# Minibinder mutations against NADPH-dependent 7-cyano-7-deazaguanine reductase

The target was bacterial NADPH-dependent 7-cyano-7-deazaguanine reductase.

Target sequence: MKLHENLKALGNAGTVYCYDNPDPALLEAFPSPFSVNELNPAGAIGTIHIECPEFTCLCPLTGQPDFAKIVIDYRPDKLCVESKSLKLYLGSFRMFGEFHEAGVNRICNDLVKLLSPISLTVRGEFTPRGGIPFWPTAEYRSP

Starting binder: DKYEELYERFYELAVAFLMKNGLTREEAEERVEENEEYFLEEIAEHPEQFERMLEEILEAEYNR

Backbone model:
């Protein structure tokens, strides 16, 4: 089974790094091995934990950089997110202005649209401002 | 010297960001300069991450 056959972002020449426009088209998915009977004969339930420690975006009011660890947990249905494409997608926020809650919500919505997962959460662990750590979480569960 | 160059490059990117959001150049420059101490505090909290971010952004700009 070729799970990565249709990925286009891996090492292709001419790909332009986008750093200022969160673009969900950068995200790529591949078939979950948990949903392919030949790869999961025991019927294991898959859960995936992803930590993205170098996330950056800008305060929309001041242009000041905001730094965060983005934590993603999901139970895939048919699709998993390809990790290099996720890195490119998150890097597209670096010069994009967005408030902490809105950024976390956008990431969650974009991943849900790509993956149609059974469940998914996104947490942004932003560096404190004024001594208060601010860690918004967005949670999705399929109907 | 290296951080000084990177800061100057970030200044131009921040000004461009604010202008894209509707400020005049003069307004954007004033806003960035008014917040310089906060920028320096944020950079000091994540100096290596900031440097990698800027180098990648500047390389992307050069290749456009």
């Amino acid at each position: 089974m070729k799970l990565h056959e249709n990925l286009k972002a891996l090492g292709n020449a001419g790909t332009v790094y986008c750093y200022d426009n969160p673009d969900p088209a950068l995200l790529e998915a591949f078939p979950s091995p948990f949903s392919v009977n030949e790869l999961n004969p025991a019927g294991a339930i898959g859960t995936i934990h992803i930590e993205c420690p170098e996330f950056t975006c800008l305060c929309p009011l001041t242009g000041q950089p905001d730094f965060a660890k983005i934590v993603i947990d999901y139970r895939p249905d048919k699709l998993c997110v390809e990790s290099k494409s996720l890195k490119l997608y998150l890097g597209s926020f670096r010069m994009f202005g967005e408030f902490h809650e809105a950024g976390v919500n956008r990431i969650c919505n974009d991943l849900v649209k790509l993956l149609s997962p059974i469940s998914l959460t996104v947490r942004g662990e932003f560096t404190p401002r004024g001594g208060i750590p601010f860690w918004p979480t967005a949670e999705y569960r399929s109907p | 010297d290296k951080y000084e160059e990177l800061y100057e490059r970030f200044y131009e990117l921040a000004v461009a960001f604010l202008m894209k959001n509707g400020l005049t150049r003069e307004e954007a420059e004033e806003r960035v300069e008014e917040n310089e101490e906060y920028f320096l505090e944020e950079i000091a909290e994540h100096p290596e991450q900031f440097e990698r971010m800027l180098e990648e952004i500047l390389e992307a700009e050069y290749n456009r």

All structures were computed, and each effect reflects a prediction model's assessment of the interface rather than a measurement.

## p.Leu18Ile/p.Arg52Lys

Predicted binding was weaker for this mutant than for the starting binder, the initial incumbent. Binder Leu18 in helix 1 had rested against target Thr62, and Arg52 in helix 3 had formed a salt bridge with target Glu54. Both mutations were conservative, yet no reliable pose emerged to explain the loss.

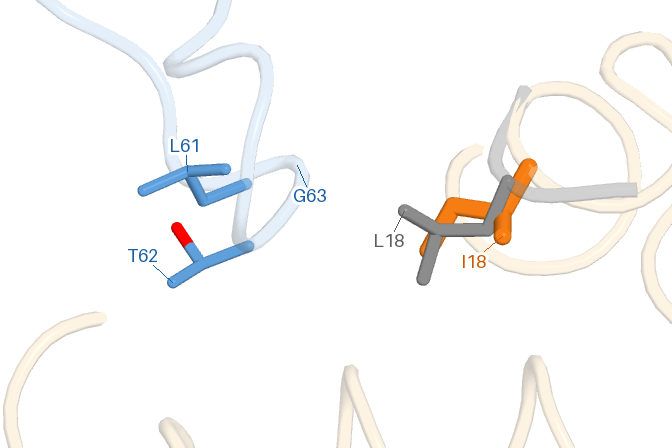
p.Leu18Ile is overlaid on the earlier pose near target Leu61, Thr62 and Gly63, with the old side chain gray, the new orange and target residues blue. Throughout, dashed lines are the polar contacts of just the one model drawn; some don't hold up in repeat predictions, and the text doesn't count them.

## p.Leu23Met/p.Glu42Asp/p.Phe50Tyr

This mutant came out ahead in the prediction and became the incumbent. In helix 2, Glu42 had lain near the like charge of target Asp66; the shorter Asp42 formed a salt bridge with target Arg129 and a hydrogen bond with Gln64. Tyr50 in helix 3 kept the ring contact with target Phe67, added Pro65 and also hydrogen-bonded to Gln64. Loop position 23 made no lasting contact either way. The pose shifted, costing binder His46 its contacts. Better charge pairing plausibly helped, although no mutation was isolated.

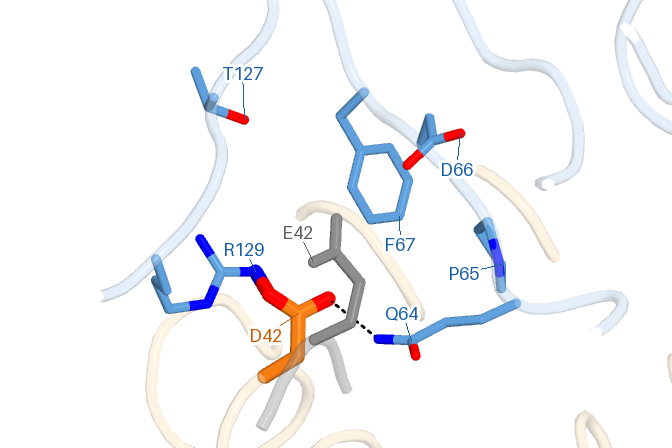
p.Glu42Asp is shown with target Gln64, Asp66 and Arg129.

## p.Tyr38Met/p.Ile57Val/p.Asn63Ala

Predicted binding was reduced. Met38 preserved packing on target Gln64, Val57 touched target Tyr19 as well as Met95, and Ala63 settled against target Tyr17. However, the binder moved, and helix 1 lost contacts with target Pro60, Thr62 and Gly63, which may have outweighed those gains.

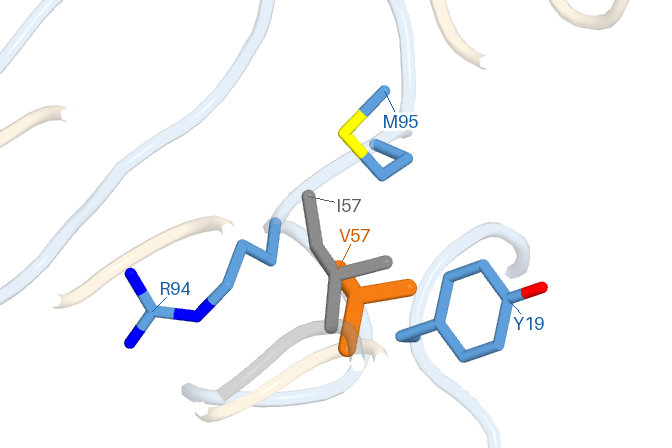
p.Ile57Val is shown with target Tyr19, Arg94 and Met95.

## p.Glu56Pro/p.Glu61Arg

The pair was predicted to be severely damaging, and left no trustworthy pose. Binder Glu56 had lain against target Arg94, while Glu61 had hydrogen-bonded to target Tyr19. Proline lacks a backbone amide hydrogen and may have disrupted helix 3, though the charge reversal could have contributed.

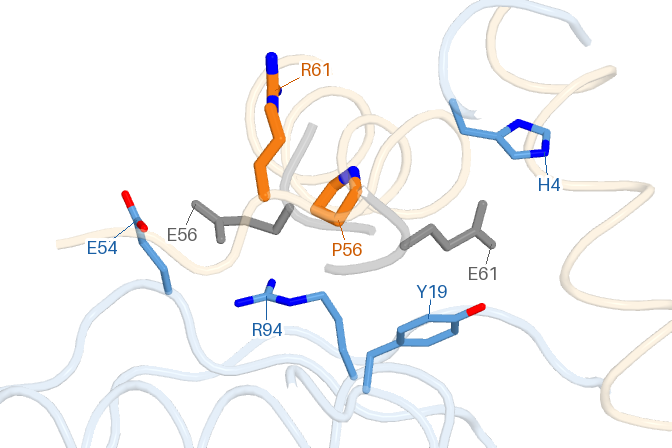
p.Glu56Pro/p.Glu61Arg is overlaid on the earlier pose near target Tyr19, Glu54 and Arg94.

## p.Asn35Asp/p.Glu61Lys

This mutant fell behind in the prediction. Asn35 in helix 2 had packed against target Thr62 and hydrogen-bonded to Gln64; aspartate, which lacks the amide donor, only grazed them. Lys61 lost target Tyr19, and in the shifted pose binder Tyr50 lost its bond to Gln64. Poorer hydrogen bonding was a possible cause.

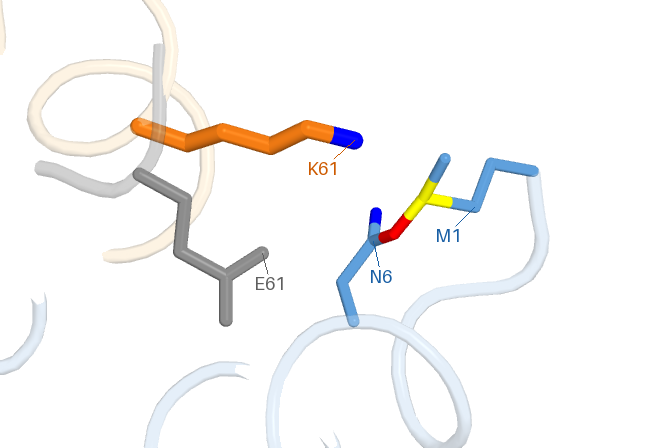
p.Glu61Lys is shown near target Met1 and Asn6, with the old binder overlaid on the new pose.

## p.Leu18Val/p.Leu58Lys

Predicted binding was again weaker. Val18 still met target Thr62, and binder position 58 had no persistent contact before or after. The pose changed, but the contacts offered no clear explanation.

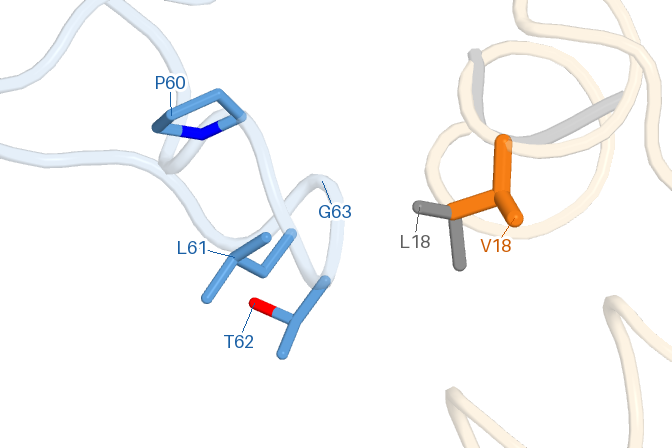
p.Leu18Val is shown with target Pro60, Leu61, Thr62 and Gly63.

## p.Leu13Trp/p.Leu58Thr

Predicted binding was greatly reduced, with no dependable pose. Leu13 in helix 1 had touched target Met95, whereas binder Leu58 made no regular contact. Tryptophan may have fitted poorly, or threonine, a poor helix former, may have unsettled helix 3.

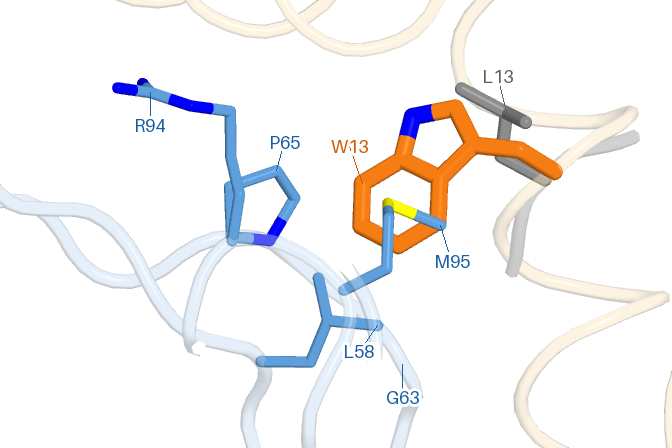
p.Leu13Trp is overlaid on the earlier pose near target Pro65, Arg94 and Met95.

## p.Phe39Met/p.Glu61Ile

These mutations were predicted to be tolerated, and the incumbent stayed. Met39 in helix 2 kept target Gln64 but lost Pro65. Ile61 exchanged target Tyr19 for Thr15, and binder Met53 gained target Met95. The hydrogen bond to Tyr19 thus appeared dispensable.

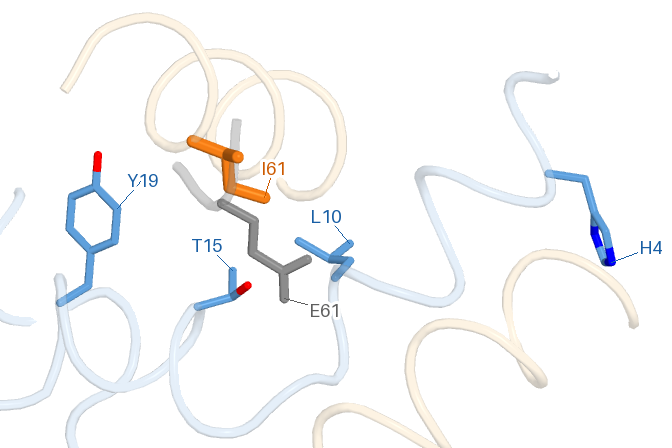
p.Glu61Ile is shown with target Thr15 and Tyr19.

## p.Leu18His/p.Arg64Asn

This combination was predicted to be harmful. His18 added a hydrogen bond to the backbone of target Thr62, and the binder's terminal residue moved from target Tyr19 to Tyr17. Meanwhile, binder Arg31, Asn35 and Tyr50 lost contacts with target Leu61, Thr62 and Gln64, respectively. Every replacement of Leu18 had accompanied a decline, suggesting that leucine fitted best, although none was tested alone.

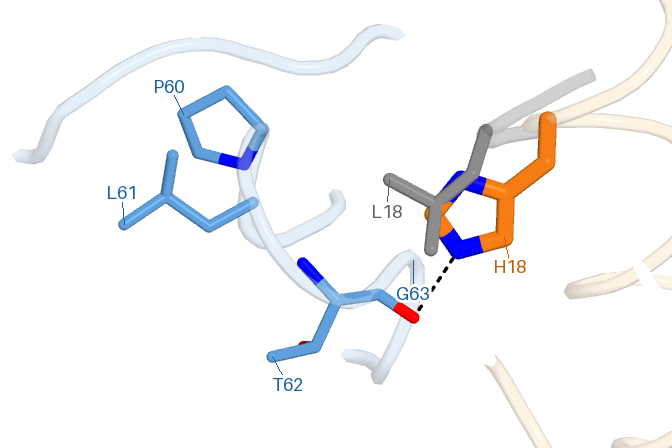
p.Leu18His is shown with target Leu61, Thr62 and Gly63.

## p.Ala14Pro/p.Asp42Gln

Predicted binding was far weaker, and the binder could not be placed reliably. Ala14 had sat against target Gly63, where proline probably distorted helix 1. Neutral Gln42 also could not reproduce the salt bridge to target Arg129.

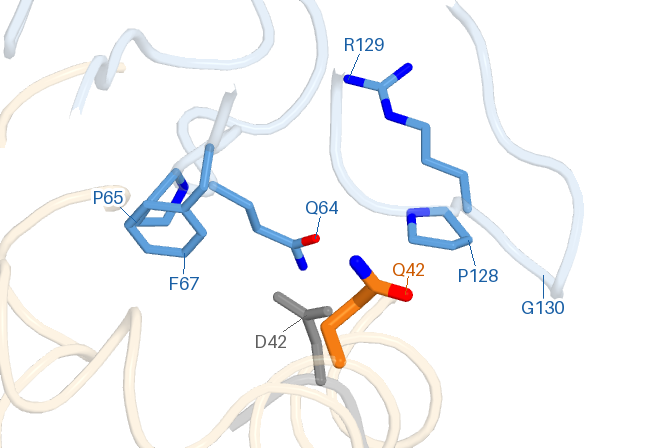
p.Asp42Gln is shown with target Gln64 and Arg129.

## p.Phe17Lys/p.Glu45Pro

This mutant came out far behind in the prediction, without a credible pose. Binder Phe17 had covered target Leu58, Pro60, Gly63 and Gly97, a nonpolar patch poorly suited to lysine. Glu45 had no stable target contact, but proline could have disturbed the end of helix 2.

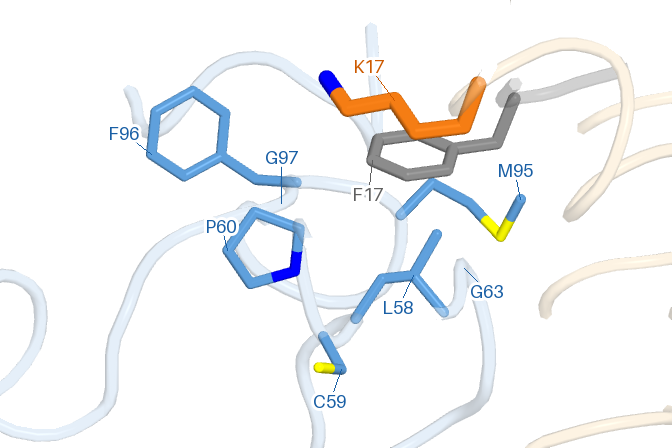
p.Phe17Lys is shown with target Leu58, Pro60, Gly63 and Gly97.

## p.Leu13Val/p.Ala60Met

The two mutations were predicted to be highly damaging, and the pose was unresolved. Binder Leu13 had contacted target Met95, and Ala60 target Tyr19. Methionine may have crowded the tyrosine. Alternatively, position 13 may have needed leucine's shape, since larger and smaller replacements both accompanied steep losses.

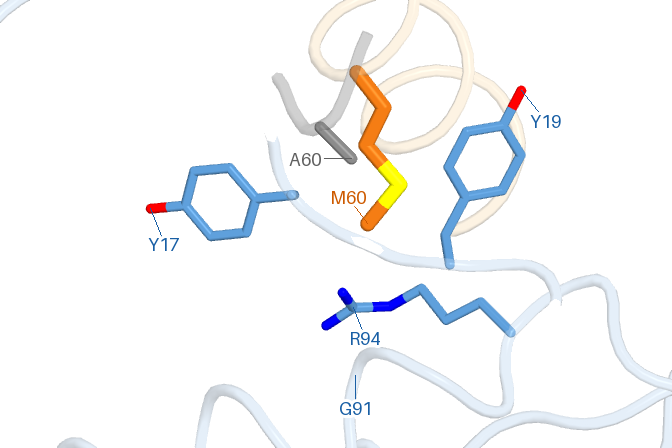
p.Ala60Met is shown with target Tyr17 and Tyr19.

## p.Asp42Glu/p.Glu45Asp/p.Tyr50Phe

Predicted binding was reduced. Glu42 lost the salt bridge with target Arg129 and the hydrogen bond to Gln64. Phe50 retained target Pro65 and Phe67 but had no hydroxyl for Gln64, and Asp45 stayed off the interface. Because Met23 remained, this partial reversion suggested that the earlier gain involved positions 42 and 50, without separating them.

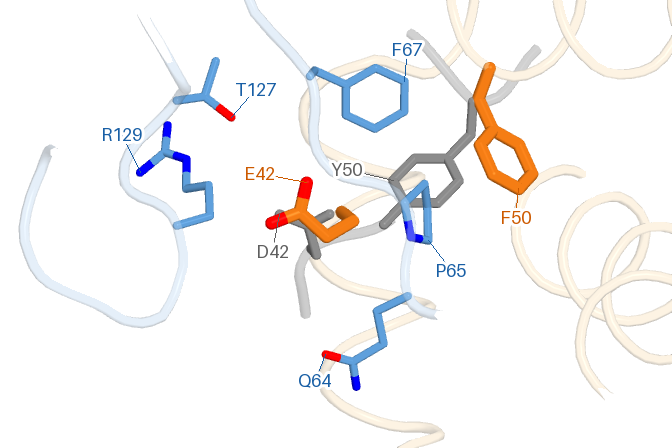
p.Asp42Glu/p.Tyr50Phe is shown with target Gln64, Phe67 and Arg129.

## p.Arg9Glu/p.Arg52Lys

Predicted binding was essentially unchanged, so the incumbent stood. Binder Arg9 had only brushed target Met1, and Glu9 made no lasting contact. Lys52 preserved the salt bridge to target Glu54, suggesting that either cation served and that p.Leu18Ile was the likelier liability in the first mutant.

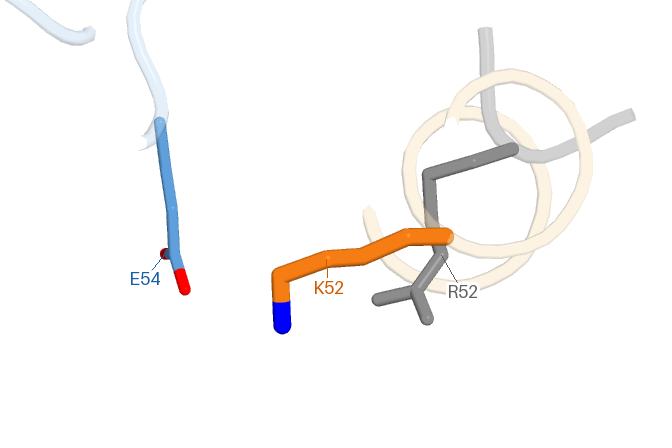
p.Arg52Lys is shown with target Glu54.

## p.Gln49Arg/p.Met53Glu

Predicted binding was stronger, making this mutant the incumbent. In helix 3, Gln49 had simply packed against target Phe67; Arg49 added hydrogen bonds to target Thr56 and the Glu54 backbone. Glu53 gave up methionine's contact with target Pro65 but hydrogen-bonded to Thr56 and formed a salt bridge with Arg94. The pose shifted, separating binder Leu13 from target Met95. Together, the new charges appeared to complement this polar surface.

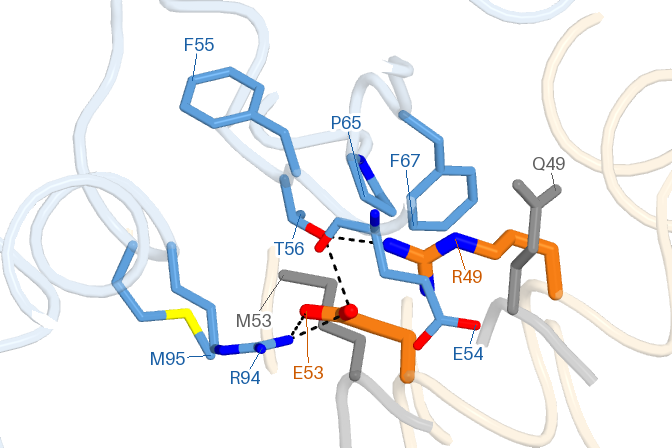
p.Gln49Arg/p.Met53Glu is shown with target Glu54, Thr56, Phe67 and Arg94.

## p.Phe39Met/p.Glu61Ile

On the new incumbent, this pair was predicted to be harmless, and it was not carried forward. Met39 again kept target Gln64 and lost Pro65. Binder Glu61 no longer had a regular partner, and Ile61 reached target Asn6 in a shifted pose without evident benefit.

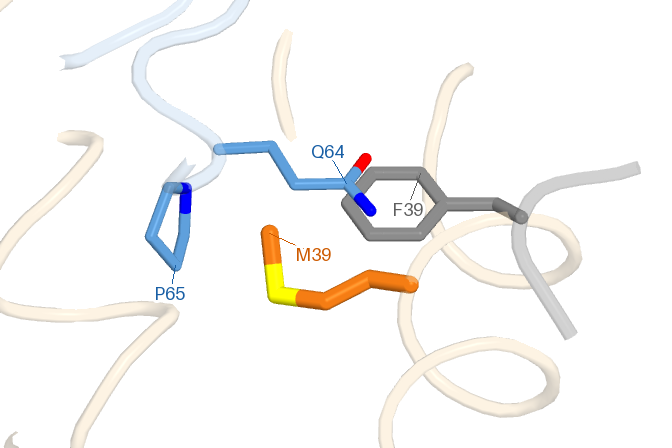
p.Phe39Met is shown with target Gln64 and Pro65.

## p.Phe39Met/p.His46Gln

This mutant was predicted to be advantageous and replaced the incumbent. Met39 behaved as before. In the binder loop, His46 had hydrogen-bonded to the backbone of target Pro128; Gln46 instead bonded to Thr127 and packed against it and Phe67. As the pose shifted, binder Glu56 gained a salt bridge with target Arg94, while Asp42 lost Arg129. The earlier neutral results with Met39 pointed toward Gln46, though it was never tested alone.

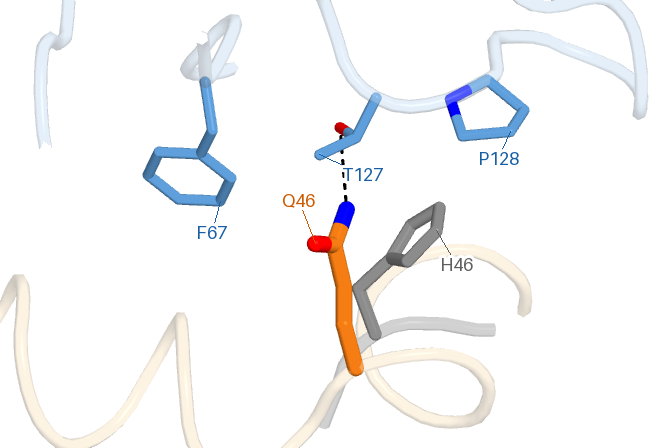
p.His46Gln is shown with target Phe67, Thr127 and Pro128.

## The best design and what the predictions favored

The best design carried p.Leu23Met/p.Phe39Met/p.Glu42Asp/p.His46Gln/p.Gln49Arg/p.Phe50Tyr/p.Met53Glu. Its predicted binding was far stronger than the starting binder's, and its interface was modelled confidently.

Final binder: DKYEELYERFYELAVAFLMKNGMTREEAEERVEENEEYMLEDIAEQPERYERELEEILEAEYNR

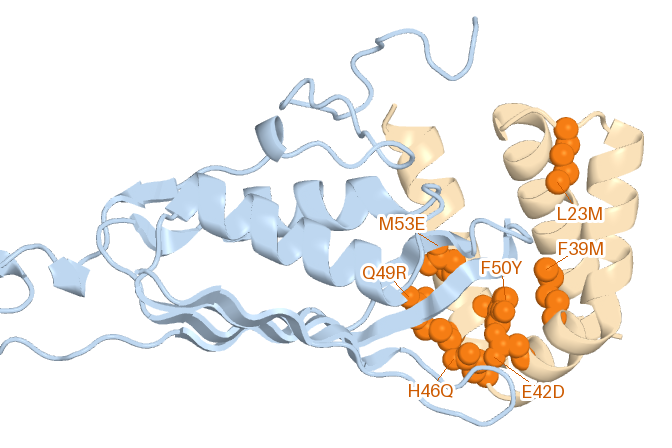
The whole complex is shown with the target pale blue, the binder pale orange and side chains differing from the start as orange spheres.

The predictions favored nonpolar binder residues over target residues 58–67: Phe17 on Leu58 and Pro60, small Ala14 against Gly63, Leu18 at Thr62, and Phe10 and Tyr50 around Pro65. Binder Arg31 and Asn35 supplied hydrogen bonds to target Leu61 and Gln64.

Alongside this patch, they favored complementary polar groups: cations at binder positions 49 and 52 near target Glu54, carboxylates at 53 and 56 facing Arg94, and Gln46 at Thr127. Aspartate appeared preferable at binder position 42, although its salt bridge did not persist, while positions 39 and 61 allowed some variation.

With the caveat that mutations always came in groups, the predictions argued against helical prolines, a charge replacing Phe17, added bulk at Ala60, and substitution of the binder's Leu13 or Leu18.